User: How does an antibody grip a patch where aromatic side chains and exposed backbone lie beside acidic residues? The target is a DUF1918 domain-containing protein from Agromyces.

Target sequence: MEVIELRQTRELAAGDTLVNVHGRRFEVTKLVRVGRGIRVHYLTPEGDPGFFTAAPDAMSRVAAPIVVGSHAA

Starting Fv: VH: QVQLQQSGAELVKPGASVKLSCKASGYTFTDHNINWVRQRPEQGLEWIGWIYPEEGSTQYNEKFKGKATLTTDTSSSTAYMQLSRLTSEDSAVYFCARWSLKKGGTYWGQGTLVTVSA VL: DIVMTQSPATLSVTPGDRVSLSCRASQSVGNYLHWYQQKSHESPRLLIKYASTLESGIPSRFSGSGSGSDFTLSINSVEPEDVGVYYCQNTLDHTYTFGAGTKLELK

Folding the sequences together gives this model.
Amino acid sequence: MEVIELRQTRELAAGDTLVNVHGRRFEVTKLVRVGRGIRVHYLTPEGDPGFFTAAPDAMSRVAAPIVVGSHAA
Amino acid sequence: QVQLQQSGAELVKPGASVKLSCKASGYTFTDHNINWVRQRPEQGLEWIGWIYPEEGSTQYNEKFKGKATLTTDTSSSTAYMQLSRLTSEDSAVYFCARWSLKKGGTYWGQGTLVTVSA
Amino acid sequence: DIVMTQSPATLSVTPGDRVSLSCRASQSVGNYLHWYQQKSHESPRLLIKYASTLESGIPSRFSGSGSGSDFTLSINSVEPEDVGVYYCQNTLDHTYTFGAGTKLELK
């Protein structure tokens, strides 16, 4: 089971799954500095490449696994 | 039915620009990239670039940077390629294509002949 | 730039022949290699995707093999309608490159 978390764009990595407001899922393939922004490259569910450019502190919607069974020591 | 319908043949003079169109139907236009390909007489296929209509992002073959400009109009489900500063080397058939290789299938337009002649 | 080298440039065959067309990449492209067929005066059509997956509607006499930098398109028993030009296409790293093509013709 996964949850949607907000993550700064600078914290994205290849292999992360971005989820738009319509539920479409995009696989991050690389990040490139472009001036003061970050270009986030991805693949669509259909296998097409795309990208967007955002400020490093801009929030992205990321699908993340739920961490279960953890206890504080 | 997915269909890519390209604009008609163009006869233009050297130094001019031309804007080719590729009208998509039968699918959600913004979900799929449009690629453009040049094929000069008796020669192979040359990838020009792609555009992703949802974001407006583009990637070009270095050879065509400054020559080709890709745009879309999502309200009419149409992709465009403008070719600038035309020379006789730009005389070719130009295809648009949807290659969505993972899902949705591949489709090519019928091609548009561009002839650059003095 | 990734260069795709196809060989031979032209292959003359007799119907019924088994043939193999080569595509070599200048660096590894994984399985991001696809094969197209273009008949005279037609748009290309996809035959094989991701090195070895046959596209729906393509005759089973076509097959693809290889990975990394060496790829082969095979036609088990050539038919007269297979005349045309065959292109490999690399799609690695969001940019695309076609090979120069192999022309298949009848003797």

Advisor: It has to cover the nonpolar surface while giving polar groups partners to replace the water they lose. Here the VH loops meet target R24, the strand residues Y42, T44 and D48 to F51, and the loop residue E46. VL reaches target T29, H41 to L43, and P49. Numbering runs sequentially along each chain. All structures and binding effects discussed here are computed, not measured.

User: Would the antibody bind better or worse after VH H32K?

Advisor: Worse, the prediction says. VH H32 in CDR-H1 packs against target E46. Lysine might seem a natural partner for that acid, but the variant has no reliable binding pose. The ring's shape may matter more than a positive charge.

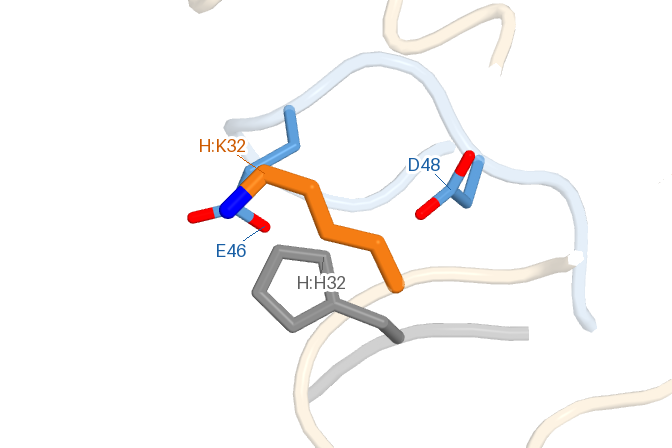
VH H32K near target E46 and D48, with the old side chain gray, the new one orange and target residues blue. These views use one predicted model apiece and draw its polar contacts as dashes; the text counts only contacts that most of the models share.

User: Is VL H94N tolerated without loss of affinity?

Advisor: No, predicted affinity falls. VL H94 in CDR-L3 hydrogen-bonds to target T29 and lies against H41, Y42, L43 and P49. Asparagine may be too short to span that surface, though its placement is too uncertain to tell.

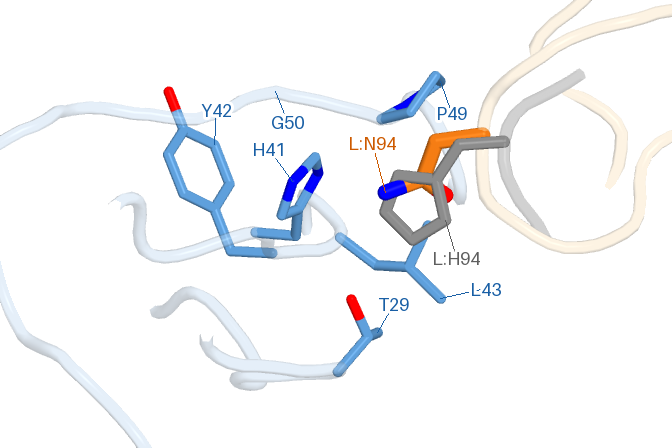
VL H94N beside target T29, H41, Y42, L43 and P49.

User: What is the expected effect of VH E55M?

Advisor: Essentially none, so the working design stays. VH E55 in CDR-H2 only grazes target Y42 and F51. Methionine brushes F52 as well, but probably buries too little surface to benefit from its hydrophobicity.

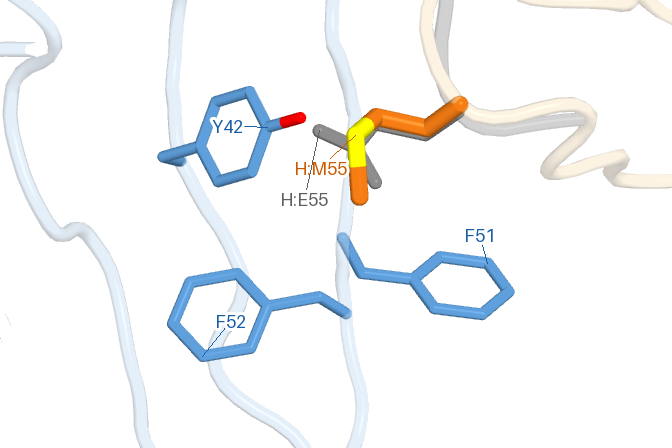
VH E55M with target Y42, F51 and F52.

User: Is the VH H32D/S57D/K102L variant worse than the working design?

Advisor: Yes, it is predicted to be worse, and its pose is unresolved. Originally VH H32 meets target E46, VH S57 rests on F51, and VH K102 covers E46 and G47 with a backbone hydrogen bond to E46. Adding two acids and removing a base could be unfavorable at this acidic site, but no single mutation can be blamed.

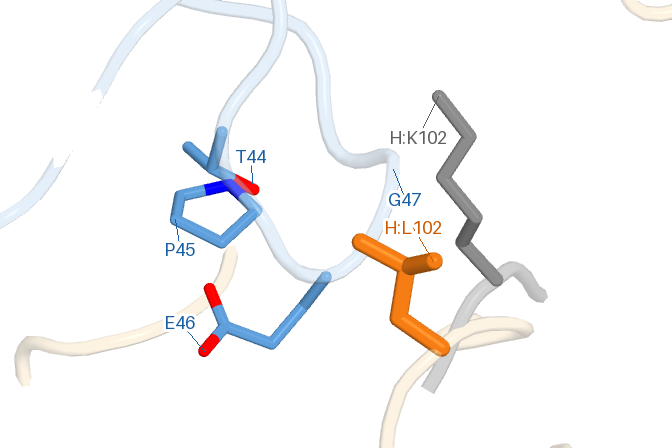
VH K102L near target E46 and G47, with the variant laid onto the earlier pose.

User: Good or bad for binding: VH Y52E?

Advisor: Good, by prediction, and it joins the working design. The CDR-H2 tyrosine packs against target Y42 and T44, whereas glutamate hydrogen-bonds to Y42 and lies against G50. Elsewhere, VH S57 gains a hydrogen bond to the target F51 backbone, VH S100 settles against E46, and VH D31 no longer sits close to that like charge. A slimmer side chain that accepts a hydrogen bond seems to let the neighboring loops seat better.

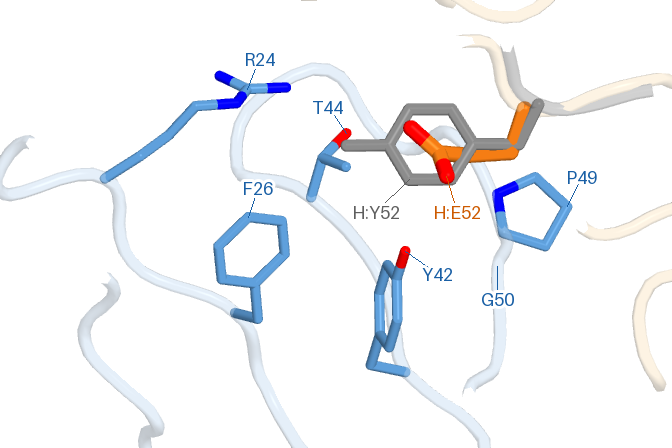
VH Y52E among target Y42, T44, P49 and G50.

User: Would binding be better or worse after VH H32Y/S57G with VL Y96Q?

Advisor: Much worse, apparently, with no dependable model of the complex. The mutations replace the VH histidine on target E46, the VH serine bonded to the F51 backbone, and the VL tyrosine on P49. With three contacts altered together, their shares are unclear.

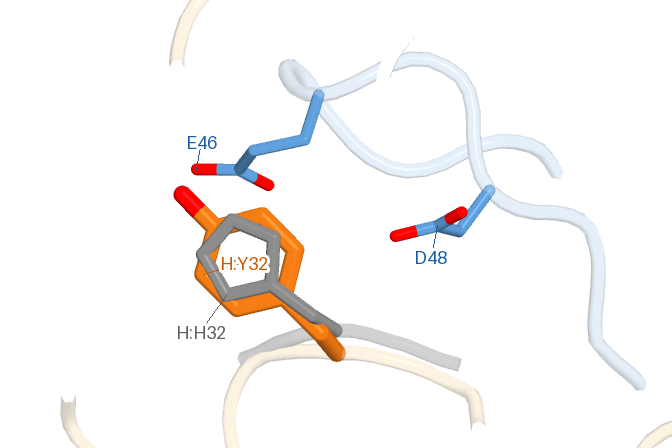
VH H32Y near target E46 and D48, overlaid on the earlier pose.

User: Is VH E52H/S57I/S100D tolerated?

Advisor: No, predicted affinity drops sharply, and the new contacts cannot be assigned. In the working design, these three VH residues hydrogen-bond to target Y42, the F51 backbone and D48, respectively. Isoleucine has no hydroxyl to offer, and aspartate at VH 100 would face two target acids, E46 and D48. Any of the three changes could contribute.

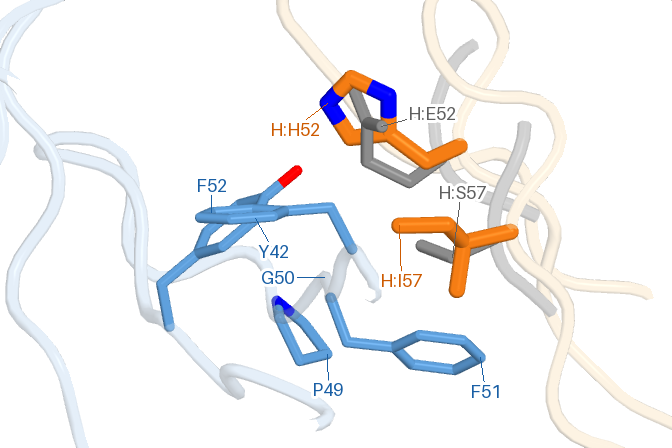
VH S57I and E52H near target Y42, G50 and F51, superposed on the earlier pose.

User: What effect is expected from VH N33K/S100A/L101F?

Advisor: It is expected to diminish binding greatly, and no convincing pose emerges. VH N33 hydrogen-bonds to target D48 through its own backbone and also bonds to the backbone of P49. VH S100 bonds to D48, and VH L101 pairs backbone to backbone with E46. Lysine and phenylalanine may crowd this close network, while alanine removes a hydroxyl from it.

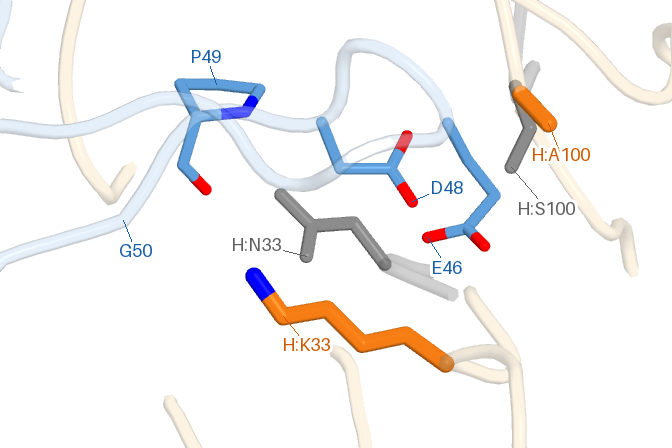
VH N33K and S100A beside target E46, D48, P49 and G50.

User: Is VH H32Y alone worse than the working design?

Advisor: Yes, far worse in the prediction, with the binding geometry left uncertain. This mutation is therefore enough to cause a large loss without the two that accompanied it earlier. Tyrosine keeps a ring, but perhaps one too large for the space VH H32 fills against target E46.

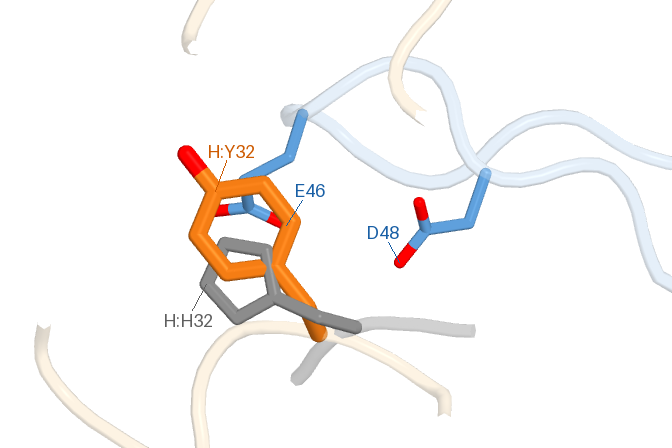
VH H32Y next to target E46 and D48.

User: Good or bad: VH E55Q/W99L/K102R?

Advisor: Good, as modelled, and all three enter the working design. VH Q55 skims target Y42, F51 and F52 as the glutamate does, and VH L99, like the tryptophan, hardly reaches D48. VH R102 keeps the backbone hydrogen bond and packing with target E46 but loses the packing on G47. These contacts do not explain the gain. Removing an acid or relieving bulk in CDR-H3 might help, but neither is isolated.

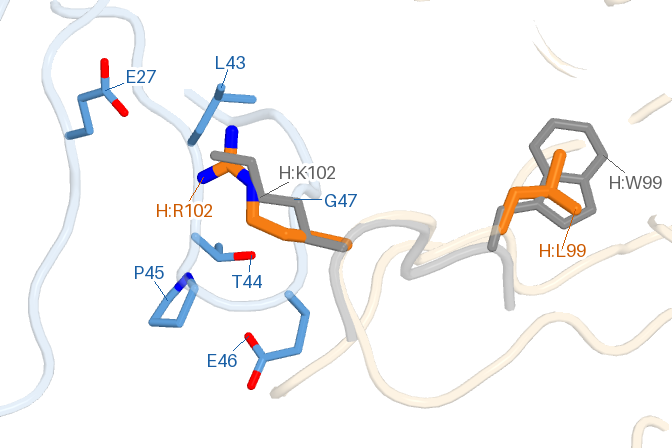
VH K102R and W99L with target E27, P45, E46 and G47.

User: Better or worse after VH H32T/N33K with VL H94Q?

Advisor: Far worse, computationally, and the antibody finds no well-defined placement. The variant replaces VH H32 on target E46, VH N33 at D48 and P49, and VL H94 on T29, L43 and P49. Both VH positions have featured in earlier losses, so this says little about the VL glutamine itself.

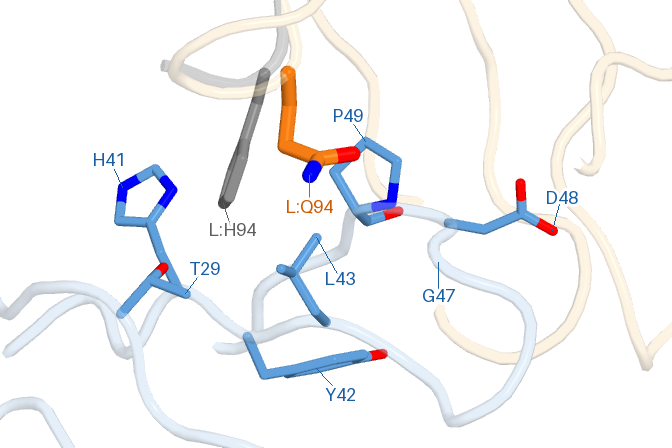
VL H94Q near target T29, H41, L43 and P49, placed on the earlier pose.

User: Is VH L99H/S100R/R102K tolerated?

Advisor: No, much of the predicted affinity is lost, along with any trustworthy pose. VH L99 is marginal to target D48, and VH 102 reverts to a lysine that already made the backbone bond to E46. That casts suspicion on VH S100R: despite its complementary charge, arginine may not fit where serine bonds to target D48. The combination cannot prove it.

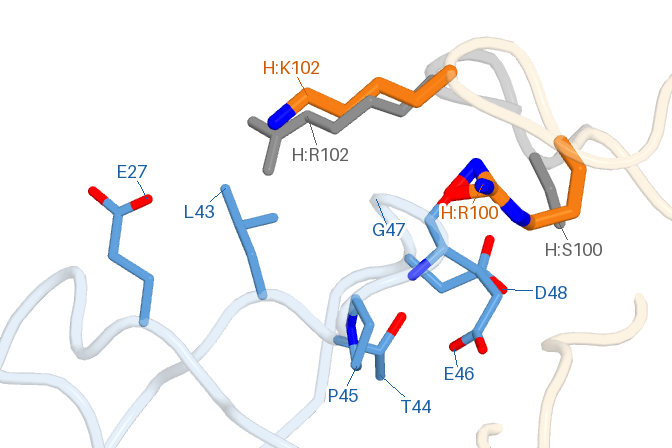
VH R102K and S100R around target E46, G47 and D48.

User: What is the expected effect of VL Y96L?

Advisor: Little or none, and it is not kept. The CDR-L3 tyrosine rests on target P49, while leucine makes no lasting contact. VH E52 also loses its packing on target G50, and VL H94 on L43. Those contacts appear to contribute little.

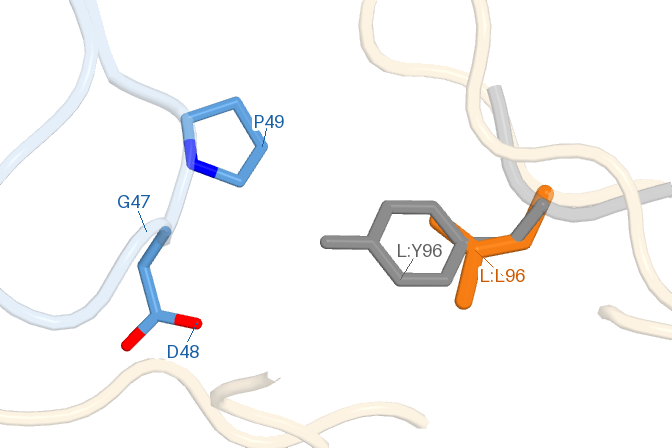
VL Y96L beside target G47, D48 and P49.

User: Is the VH S100E variant worse?

Advisor: Yes, it is predicted to be much worse. Serine packs against target E46 and hydrogen-bonds to D48. Glutamate touches both, but loses the bond and brings its negative charge close to D48. Replacing a hydrogen-bond donor with a repelling carboxylate probably accounts for the loss.

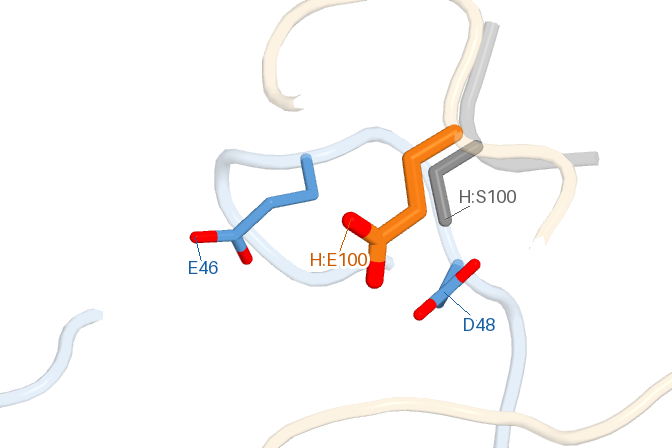
VH S100E with target E46 and D48.

User: Good or bad: VH D31E/E52D/S100D?

Advisor: Very bad, according to the prediction, which settles on no clear pose. VH D31E lengthens the side chain lying on target R24, and VH E52D shortens the one reaching Y42. VH S100D again puts an acid by target D48, a plausible culprit given the glutamate result, though not separable from the others.

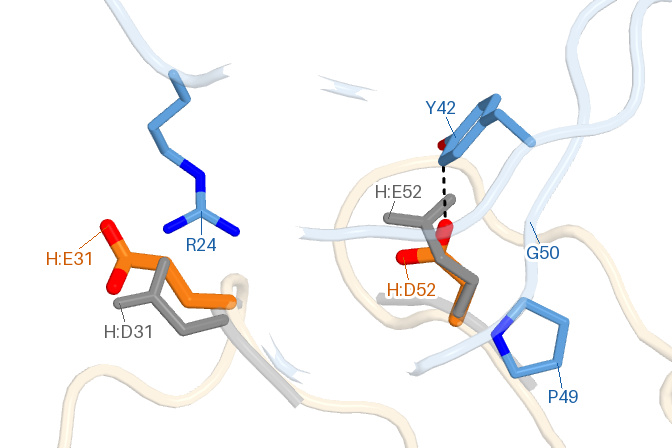
VH D31E and E52D near target R24, Y42, P49 and G50.

User: Better or worse after VH L99I?

Advisor: Neither, predicted binding is similar, so leucine stays. Both isomers sit at the fringe of target D48. VH R102 gains a salt bridge to target E27 without an overall benefit, perhaps because an exposed ion pair competes with water.

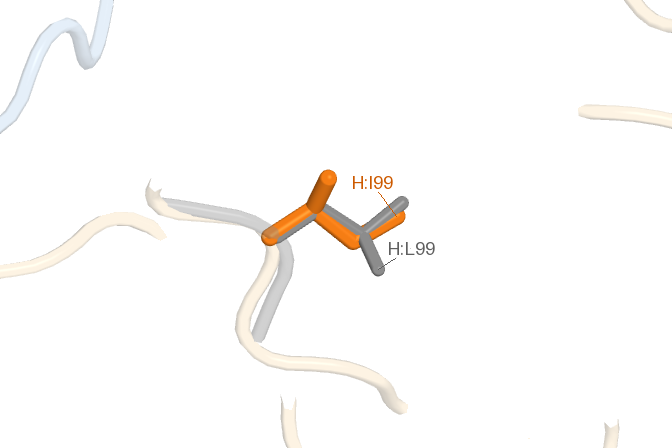
VH L99I, with no target residue close enough to be drawn.

User: Is VL H94E tolerated without loss of affinity?

Advisor: Yes, predicted affinity even improves, and the mutation is kept. Histidine bonds to target T29 and packs on T29, L43 and P49. Glutamate keeps the P49 contact and trades the rest for packing and a hydrogen bond with target H41. Its reach and charge may suit that imidazole in a way the shorter, neutral asparagine does not.

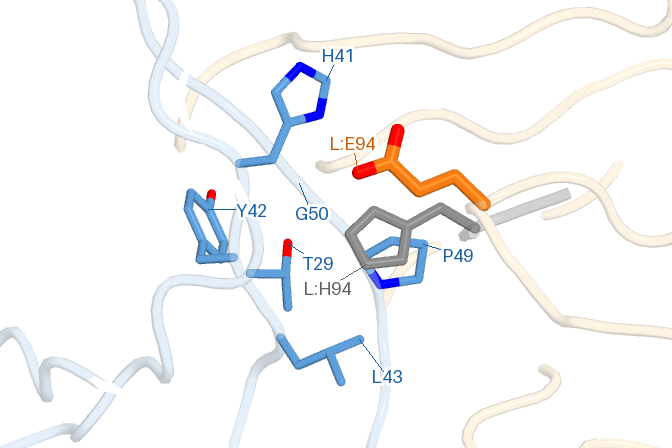
VL H94E among target T29, H41, L43 and P49.

User: Which design comes out best overall?

Advisor: The one carrying VH Y52E/E55Q/W99L/K102R and VL H94E. It is predicted to bind far better than the starting Fv, with a confidently modelled interface.

Final Fv: VH: QVQLQQSGAELVKPGASVKLSCKASGYTFTDHNINWVRQRPEQGLEWIGWIEPEQGSTQYNEKFKGKATLTTDTSSSTAYMQLSRLTSEDSAVYFCARLSLRKGGTYWGQGTLVTVSA VL: DIVMTQSPATLSVTPGDRVSLSCRASQSVGNYLHWYQQKSHESPRLLIKYASTLESGIPSRFSGSGSGSDFTLSINSVEPEDVGVYYCQNTLDETYTFGAGTKLELK

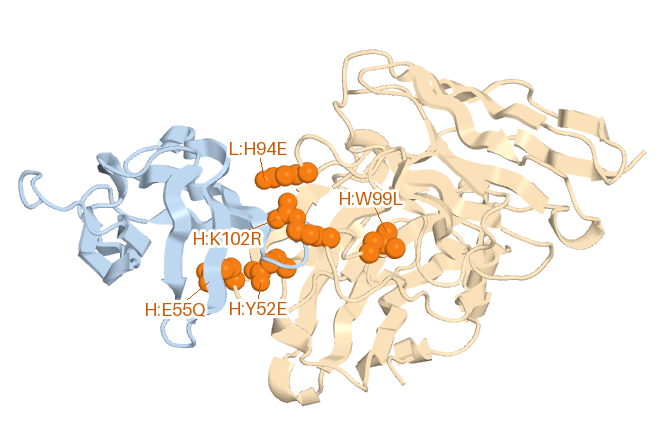
The final complex, with the target pale blue, the binder pale orange and side chains that differ from the start as orange spheres.

User: What does this target want from a binder?

Advisor: The predictions favor compact polar residues against the target's E46 to P49 stretch: histidine at VH 32, a small hydrogen-bond donor such as serine at VH 100, and asparagine at VH 33, although that position changes only in combinations. They favor glutamates at VH 52 and VL 94, where these can bond to target Y42 and H41.

Around that core, VH W50 covers target P49 to F51, VH S57 bonds to the F51 backbone, VH D31 forms a salt bridge with R24, and VH R102 holds E46 through its backbone. Their individual importance is untested. VH 55, VH 99 and VL 96 appear more forgiving.

The predictions argue against an acid at VH 100, lysine or tyrosine at VH 32, and asparagine at VL 94. Positive charge beside the target's acids is not enough by itself, and the side chain's size and hydrogen bonding seem to matter at least as much.